# Side-chain replacements in a nanobody against acylphosphatase

The starting design was a 124-residue nanobody modelled against an acylphosphatase from Gammaproteobacteria. Its structures and the binding effects described here, however plausible, were computed rather than measured. Residues are numbered sequentially along each chain, not by an antibody scheme.

Target sequence: MNEQGPICYTGTVSGKVQGVFFRAEARENARRLGLTGWARNLRDGRVEFMVCGDRDPVETFVSWLHQGTPLSKVDEVRLTSAPYKQFSGFEILKDHD

Starting design: QVQLVESGGGLVQAGGSLRLSCAASRRIPNLNYMAWFRQAPGKEREFVAKIFWILGSATYGDSVKGRFTISRDKGKNTVYLQMDSLKPEDTAVYYCAASTNPYPSTSPGYYDYWGQGTQVTVSS

In silico complex, binder last:
């Protein structure tokens, strides 16, 4: 039903994903794909994110989340559909502030 | 070496149903998409349906929307095509394909792995 309009997903990435440029690359990929949202580090070592946009670009972004950066090791990506929300861009947020 | 093996093709009367299966011989690392294409004699290979392996979201060619359903079983490395309300113009060799490309596509050139094809013949 939501395939005709923009969509959002929120979730977490587990593994060796902090201190490996993961959030910076997420922002670069999101901006290249015309996606909005955010990414942040969690204290438990995961990266949390929200990504919003058209379905095909979102699918590409999700595929990248499973690949990660050259220095990263992605163990798990958990995703939950979320109601669409407008963001002005894709930003890196401060840890739990 | 990964092989894709289609099954479930055959002869069916118009209005009938068939279910195609395509099993990968082993897990495909970084698998992003599986798809069905078809090719009738003398025609170009036509996109039928694709499924985003990670989330299960499906896309269909216009000629099959509402009649065909793609699905997958990740545990069996298998994709399915349920074909209902079959018409003579659905007659073709149906090919299973898989892509490790992160970009979705309905173009055959984006798919890295291909099956041998299974014949579907719909009689009037």
């Amino acid at each position: 039903m939501n395939e005709q309009g923009p969509i959002c997903y929120t979730g977490t990435v587990s593994g060796k994903v902090q201190g490996v440029f993961f959030r910076a690359e997420a922002r670069e990929n999101a901006r290249r794909l015309g996606l909005t949202g955010w990414a942040r580090n969690l204290r438990d070592g995961r990266v949390e994110f929200m990504v919003c946009g058209d379905r095909d670009p979102v699918e590409t972004f999700v595929s990248w989340l499973h690949q990660g950066t050259p220095l990263s090791k992605v163990d798990e990506v958990r995703l939950t559909s979320a109601p669409y929300k407008q963001f002005s861009g894709f930003e890196i947020l401060k840890d739990h502030d | 070496q990964v092989q894709l093996v289609e099954s479930g093709g055959g002869l069916v009367q118009a209005g009938g149903s068939l279910r195609l299966s395509c099993a990968a011989s082993r897990r495909i690392p970084n698998l992003n998409y599986m798809a069905w294409f078809r090719q009738a004699p003398g025609k170009e290979r036509e996109f039928v349906a694709k499924i985003f392996w990670i989330l299960g979201s499906a896309t269909y060619g216009d000629s099959v929307k509402g009649r065909f359903t793609i699905s997958r079983d990740k545990g069996k490395n298998t994709v399915y095509l349920q074909m209902d309300s079959l018409k003579p113009e659905d007659t073709a060799v149906y090919y299973c394909a898989a892509s490790t490309n992160p970009y979705p596509s309905t173009s055959p050139g984006y798919y890295d792995y291909w099956g041998q094809g299974t014949q579907v013949t719909v009689s009037s």

The binder sat on a helical stretch of the target and reached over to neighbouring strands. In its CDR1 loop, Asn32 hydrogen-bonded to target Ser63, and Tyr33 to target Glu59. In CDR2, Phe52 lay against target Glu59 and Val62, Ile54 against target Val62 and His66, and Leu55 against the target's strand residues Tyr9 and Leu79.

Further along CDR2, Ser57 hydrogen-bonded to target Glu59, while Thr59 and the backbone of Ala58 bonded to target Arg55. The binder's Lys50 lay close to that similarly charged arginine. In CDR3, Pro102 made a backbone hydrogen bond to target Thr60, Tyr103 rested on the same threonine, and Pro104 met target Asp56.

Each mutant was built on the running best, initially this design, and compared with it. All replacements were in the binder.

## Phe52Trp

Carrying Phe52Trp, the binder formed a predicted interaction with the target that was far weaker than that of the running best. Phe52 had lain against Glu59 and Val62 on the target helix, whereas the mutant could not be placed reliably. Tryptophan is also aromatic, but its double ring may have been too bulky for this space.

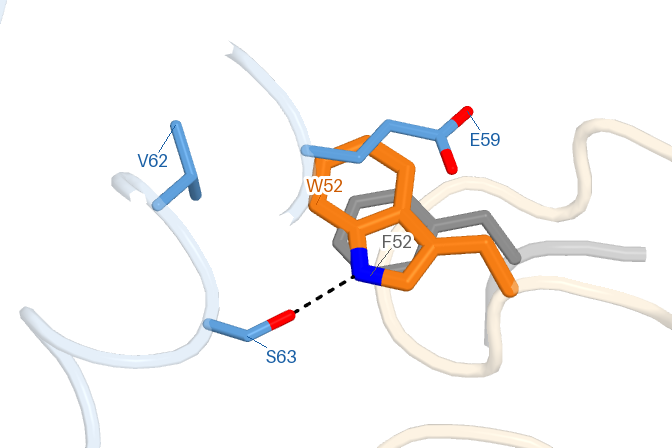
Phe52Trp beside target Glu59, Val62 and Ser63, with the old side chain in gray, the new one in orange and target residues in blue. These views use one predicted model apiece and draw its polar contacts as dashes; the discussion ignores those that don't recur across predictions.

## Leu55Lys

With Leu55Lys, the modelled hold of the binder on the target loosened greatly. Leucine had covered target Tyr9 and Leu79, and no trustworthy arrangement emerged with lysine. A charged amine is costly to remove from water, and this largely nonpolar patch probably offered little in return.

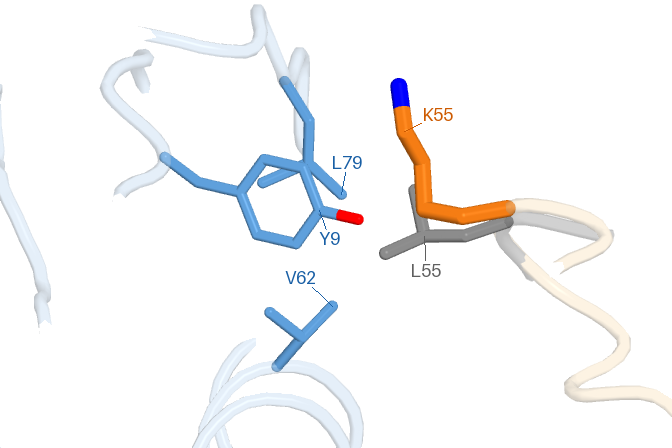
Leu55Lys near target Tyr9, Val62 and Leu79.

## Leu55Phe/Tyr103Phe

Leu55Phe/Tyr103Phe, when placed in the running best, shifted predicted binding very unfavorably. The mutant's position was too uncertain to show what became of the contacts with target Tyr9 and Leu79 in CDR2, or with target Thr60 in CDR3. A rigid ring may have fitted poorly in leucine's place, or the tyrosine hydroxyl may have mattered. The pair could not separate these possibilities.

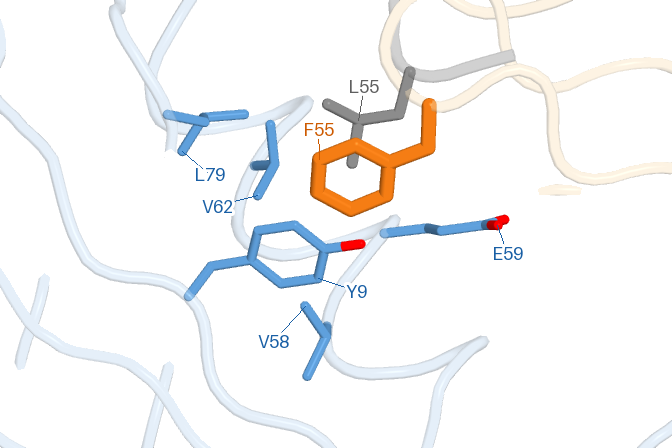
Leu55Phe with target Tyr9, Val58, Glu59, Val62 and Leu79.

## Ile54Leu

For this binder, Ile54Leu was predicted to hinder binding severely. Isoleucine had nestled against target Val62 and His66, but the leucine mutant had no dependable placement. These side chains are isomers that branch at different carbons, so the result suggested that shape mattered here beyond hydrophobicity.

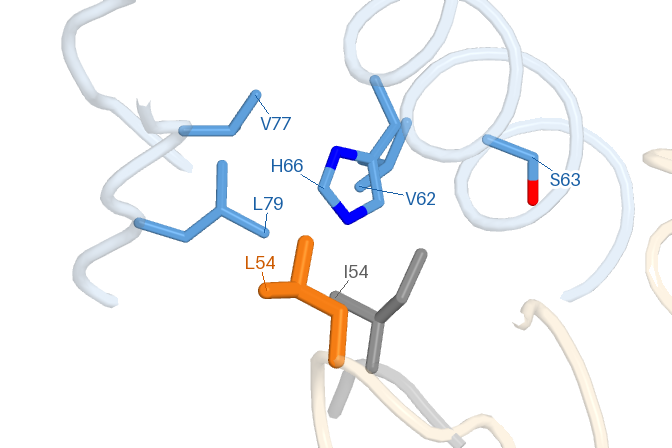
Ile54Leu among target Val62, Ser63, His66, Val77 and Leu79.

## Tyr33Arg/Ile54Met

Carrying Tyr33Arg/Ile54Met, the binder was expected to interact far more weakly than the running best. Arginine might in principle have turned Tyr33's hydrogen bond with target Glu59 into a salt bridge, and methionine might have moulded itself to target Val62 and His66. No reliable complex supported either idea, and the loss could not be assigned to one replacement.

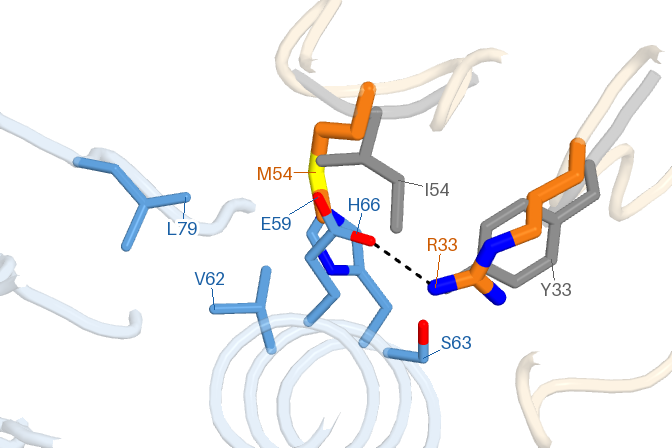
Tyr33Arg/Ile54Met with target Glu59, Val62, Ser63 and His66.

## Ile54Ala

With Ile54Ala, the binder's predicted hold became much looser, and its position on the target was uncertain. Alanine's lone methyl group probably could not cover target Val62 and His66 as isoleucine had. Removing side-chain bulk can forfeit the close packing that makes a nonpolar contact worthwhile.

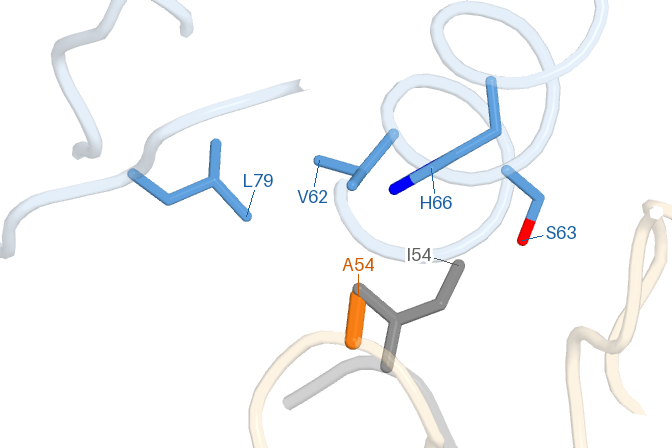
Ile54Ala near target Val62, Ser63, His66 and Leu79.

## Leu55Asn

Placed in the running best, Leu55Asn moved computed binding sharply downward and left no convincing bound arrangement. Asparagine roughly resembles leucine in outline but ends in a polar amide. Together with the lysine result, this suggested that the surface formed by target Tyr9 and Leu79 preferred a hydrocarbon partner.

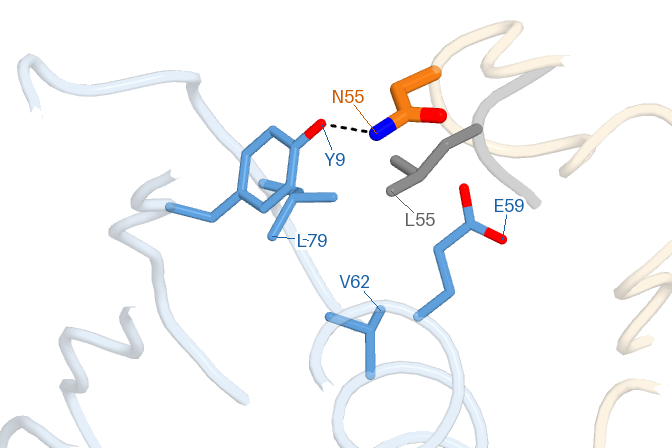
Leu55Asn beside target Tyr9, Glu59, Val62 and Leu79.

## Asn32Tyr

For this binder, Asn32Tyr greatly hindered modelled binding. The CDR1 asparagine had hydrogen-bonded to target Ser63, and the mutant could not be positioned with confidence. Tyrosine can form hydrogen bonds too, but its hydroxyl sits much farther from the backbone and may have overshot the serine.

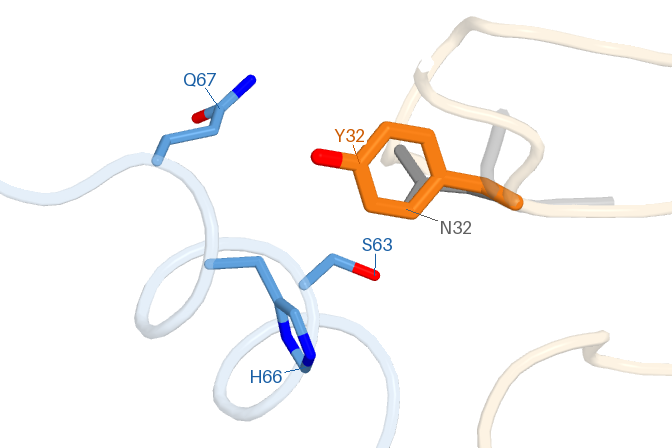
Asn32Tyr near target Ser63, His66 and Gln67.

## Leu55Glu/Ser57Asp

Carrying Leu55Glu/Ser57Asp, the binder made a far weaker predicted interaction than the running best, with no well-defined placement. One acid replaced the leucine that had covered target Tyr9 and Leu79. The other replaced the serine that had bonded to target Glu59, itself negatively charged. Burial of charge and repulsion were both plausible costs, although neither was isolated.

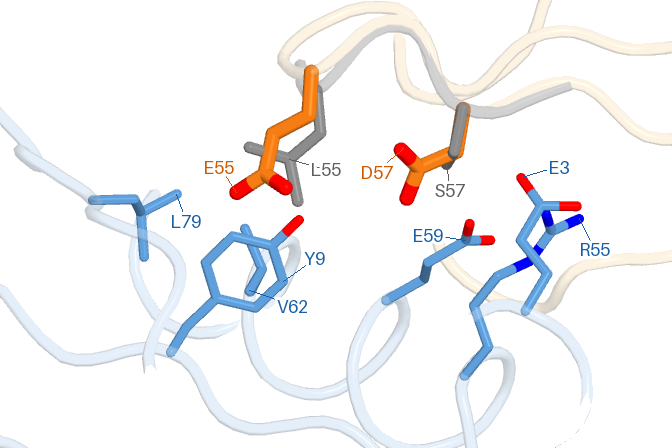
Leu55Glu/Ser57Asp laid onto the earlier design's pose, near target Tyr9, Arg55, Glu59 and Leu79.

## Pro102Lys

With Pro102Lys, the predicted hold on the target was essentially unchanged. Lysine kept this CDR3 position's backbone hydrogen bond to target Thr60 and also leaned against that residue. A backbone bond can survive a very different side chain, but the extra contact brought no evident benefit. The starting design remained the running best.

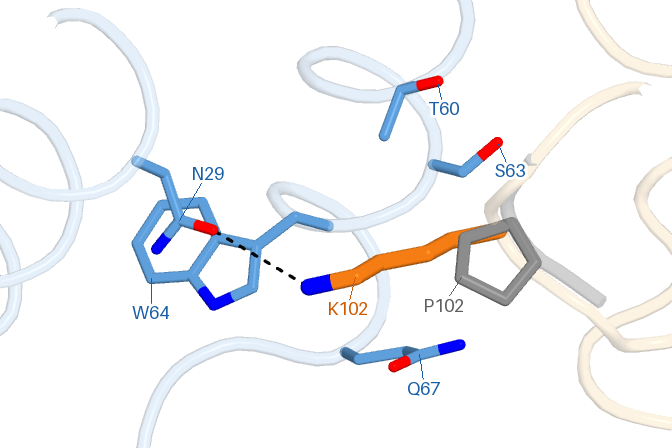
Pro102Lys with target Asn29, Thr60, Ser63, Trp64 and Gln67.

## Gly109Glu

Gly109Glu, introduced into the running best, shifted predicted binding favorably. Neither glycine nor glutamate at this CDR3 position touched the target consistently, so the contacts did not explain the gain. Replacing a flexible glycine might have steadied the loop, but that was conjecture. Glu109 was carried forward.

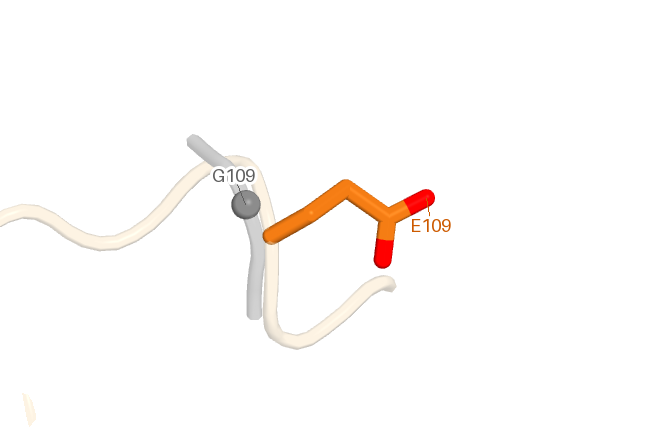
Gly109Glu, with no target residue close enough to be drawn.

## Ser57Phe

For this binder, Ser57Phe helped predicted binding greatly. Serine had touched target Arg55 and hydrogen-bonded to target Glu59. Phenylalanine gave up that bond but lay against both residues and reached Ile7 and Tyr9 on the target's strands.

Charged side chains have hydrocarbon stems on which a ring can rest. A broad contact spanning helix and strand probably outweighed a hydrogen bond that water could also supply. Phe57 joined Glu109 in the running best.

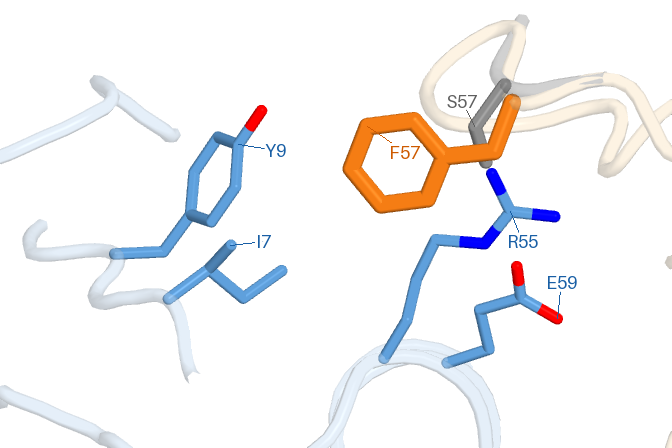
Ser57Phe among target Ile7, Tyr9, Arg55 and Glu59.

## Pro102Thr

Carrying Pro102Thr, the binder formed a weaker modelled interaction than the running best. The backbone hydrogen bond to target Thr60 persisted and threonine added contact with target Ser63, so the contacts gave no clear reason. Because lysine had been tolerated, albeit in an earlier design, losing proline was not a sufficient explanation. Threonine's branching near the backbone may have suited the loop less well. Pro102 stayed.

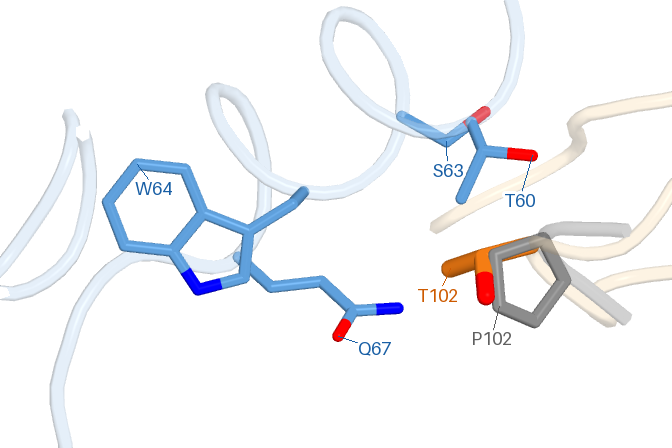
Pro102Thr near target Thr60, Ser63, Trp64 and Gln67.

## Ile54Tyr/Ala58Thr

With Ile54Tyr/Ala58Thr, the computed hold on the target tightened. Tyrosine kept isoleucine's contacts with target Val62 and His66 and extended to target Ser63, while threonine preserved the backbone hydrogen bond to target Arg55.

A flat ring may have covered this part of the helix in a way that leucine and alanine could not. However, the surrounding design had changed since those mutants, and Thr58 might also have contributed, so neither replacement earned sole credit. Both were carried forward.

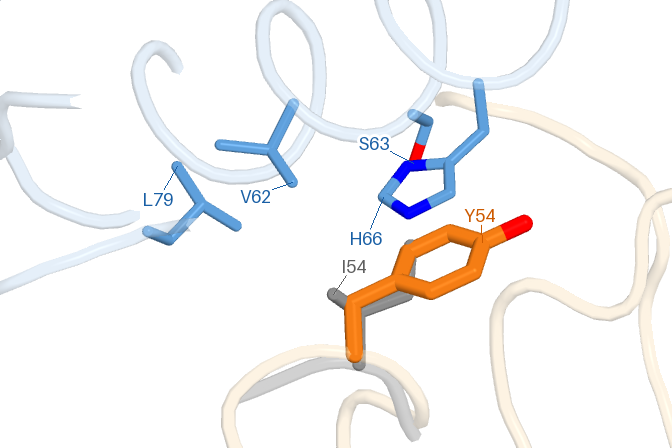
Ile54Tyr beside target Val62, Ser63, His66 and Leu79.

## Tyr33Gly

Tyr33Gly, when placed in the running best, shifted expected binding very unfavorably. Tyrosine had both hydrogen-bonded to target Glu59 and rested against it, whereas glycine made no lasting contact.

The binder also moved. Its Phe52 left target Val62, its Phe57 left target Tyr9, and its Lys50 drew away from target Arg55. New contacts joined binder Asn30 to target Gln67, Phe52 to target Asp56, and the Leu55 backbone to target Glu59, but apparently did not compensate. Tyr33 seemed to help position the whole interface and was retained.

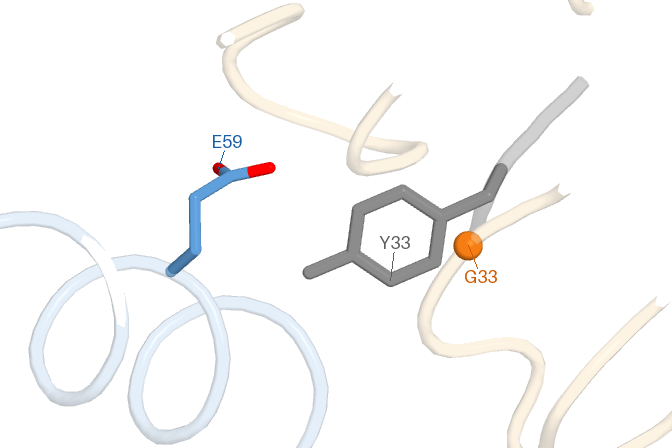
Tyr33Gly with target Glu59.

## Tyr54Ile/Phe57Ser

For this binder, Tyr54Ile/Phe57Ser strongly hindered predicted binding. Both positions returned to their starting residues. Isoleucine lost the contact with target Ser63, while serine regained its hydrogen bond to target Glu59 but no longer reached target Ile7 and Tyr9. This agreed with the earlier gain from Phe57, although it did not reveal Tyr54's separate share. Both rings were kept.

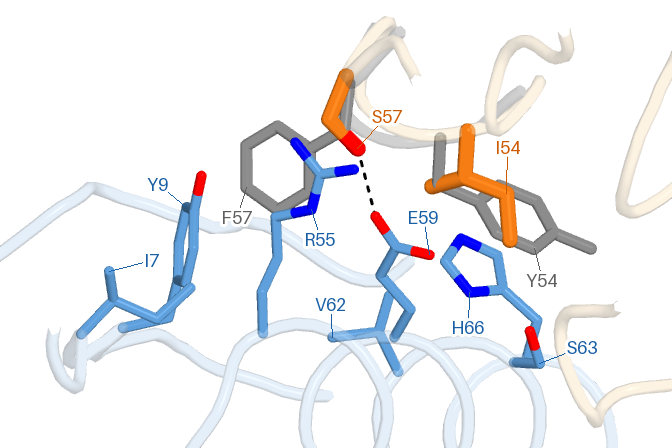
Tyr54Ile/Phe57Ser with target Ile7, Tyr9, Arg55, Glu59, Val62, Ser63 and His66.

## Tyr33Lys

Carrying Tyr33Lys, the binder formed a far weaker predicted interaction than the running best. Despite its positive charge, lysine did not take over tyrosine's contacts with target Glu59 and only grazed target Asp56.

The binder shifted again. Its Asn32 traded target Ser63 for contact with Glu59 and a hydrogen bond to Thr60, while its Leu31 backbone bonded to that serine. Binder Phe52 lost target Val62, and Lys50 left target Arg55. Opposite charge evidently could not stand in for a well-placed ring and hydroxyl, and Tyr33 stayed.

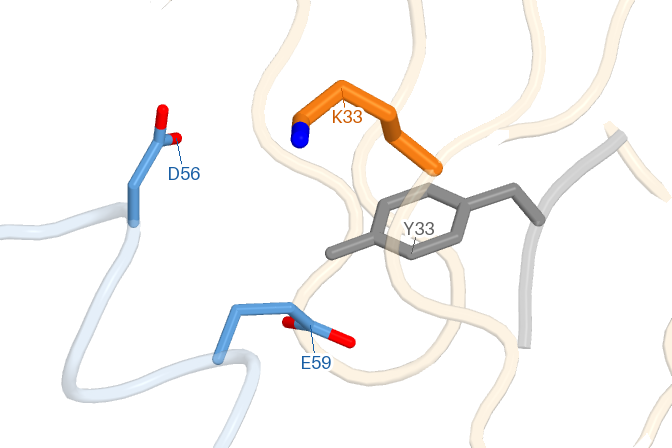
Tyr33Lys near target Asp56 and Glu59.

## The final design

The best design overall carried Ile54Tyr/Ser57Phe/Ala58Thr/Gly109Glu. It had a confidently modelled interface and was predicted to bind far better than the start.

Final sequence: QVQLVESGGGLVQAGGSLRLSCAASRRIPNLNYMAWFRQAPGKEREFVAKIFWYLGFTTYGDSVKGRFTISRDKGKNTVYLQMDSLKPEDTAVYYCAASTNPYPSTSPEYYDYWGQGTQVTVSS

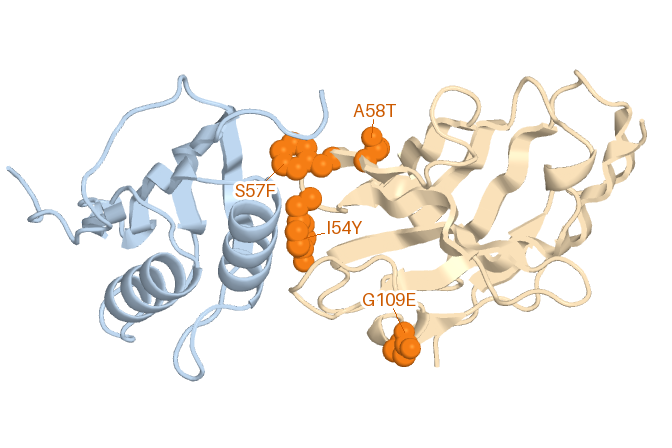
The whole final complex, with the target in pale blue, the binder in pale orange and the side chains that differ from the start as orange spheres.

## What this target wants from a binder

The predictions favored close aromatic and aliphatic packing from CDR2. The clearest gain came from binder Phe57, bridging target Ile7 and Tyr9 to Arg55 and Glu59. Beside it, they favored Leu55 on target Tyr9 and Leu79, and Phe52 on target Glu59 and Val62. At binder position 54, facing target Val62 and His66, isoleucine served, and tyrosine paired with Thr58 did better.

They also favored keeping binder Tyr33 on target Glu59 and a compact polar Asn32 at target Ser63. Backbone bonds from binder positions 58 and 102 to target Arg55 and Thr60 survived replacement, although threonine at 102 was unfavorable. Glu109 helped without steady contact. Binder Thr59 and Pro104 went untested, as did Lys50, whose like-charge pairing with target Arg55 remained.

The predictions argued against polar or charged side chains at binder position 55, extra bulk at 32 or 52, leucine or alanine at 54, and glycine or lysine at 33. Across this surface, they favored a fitting shape over simply placing a positive charge opposite a target acid.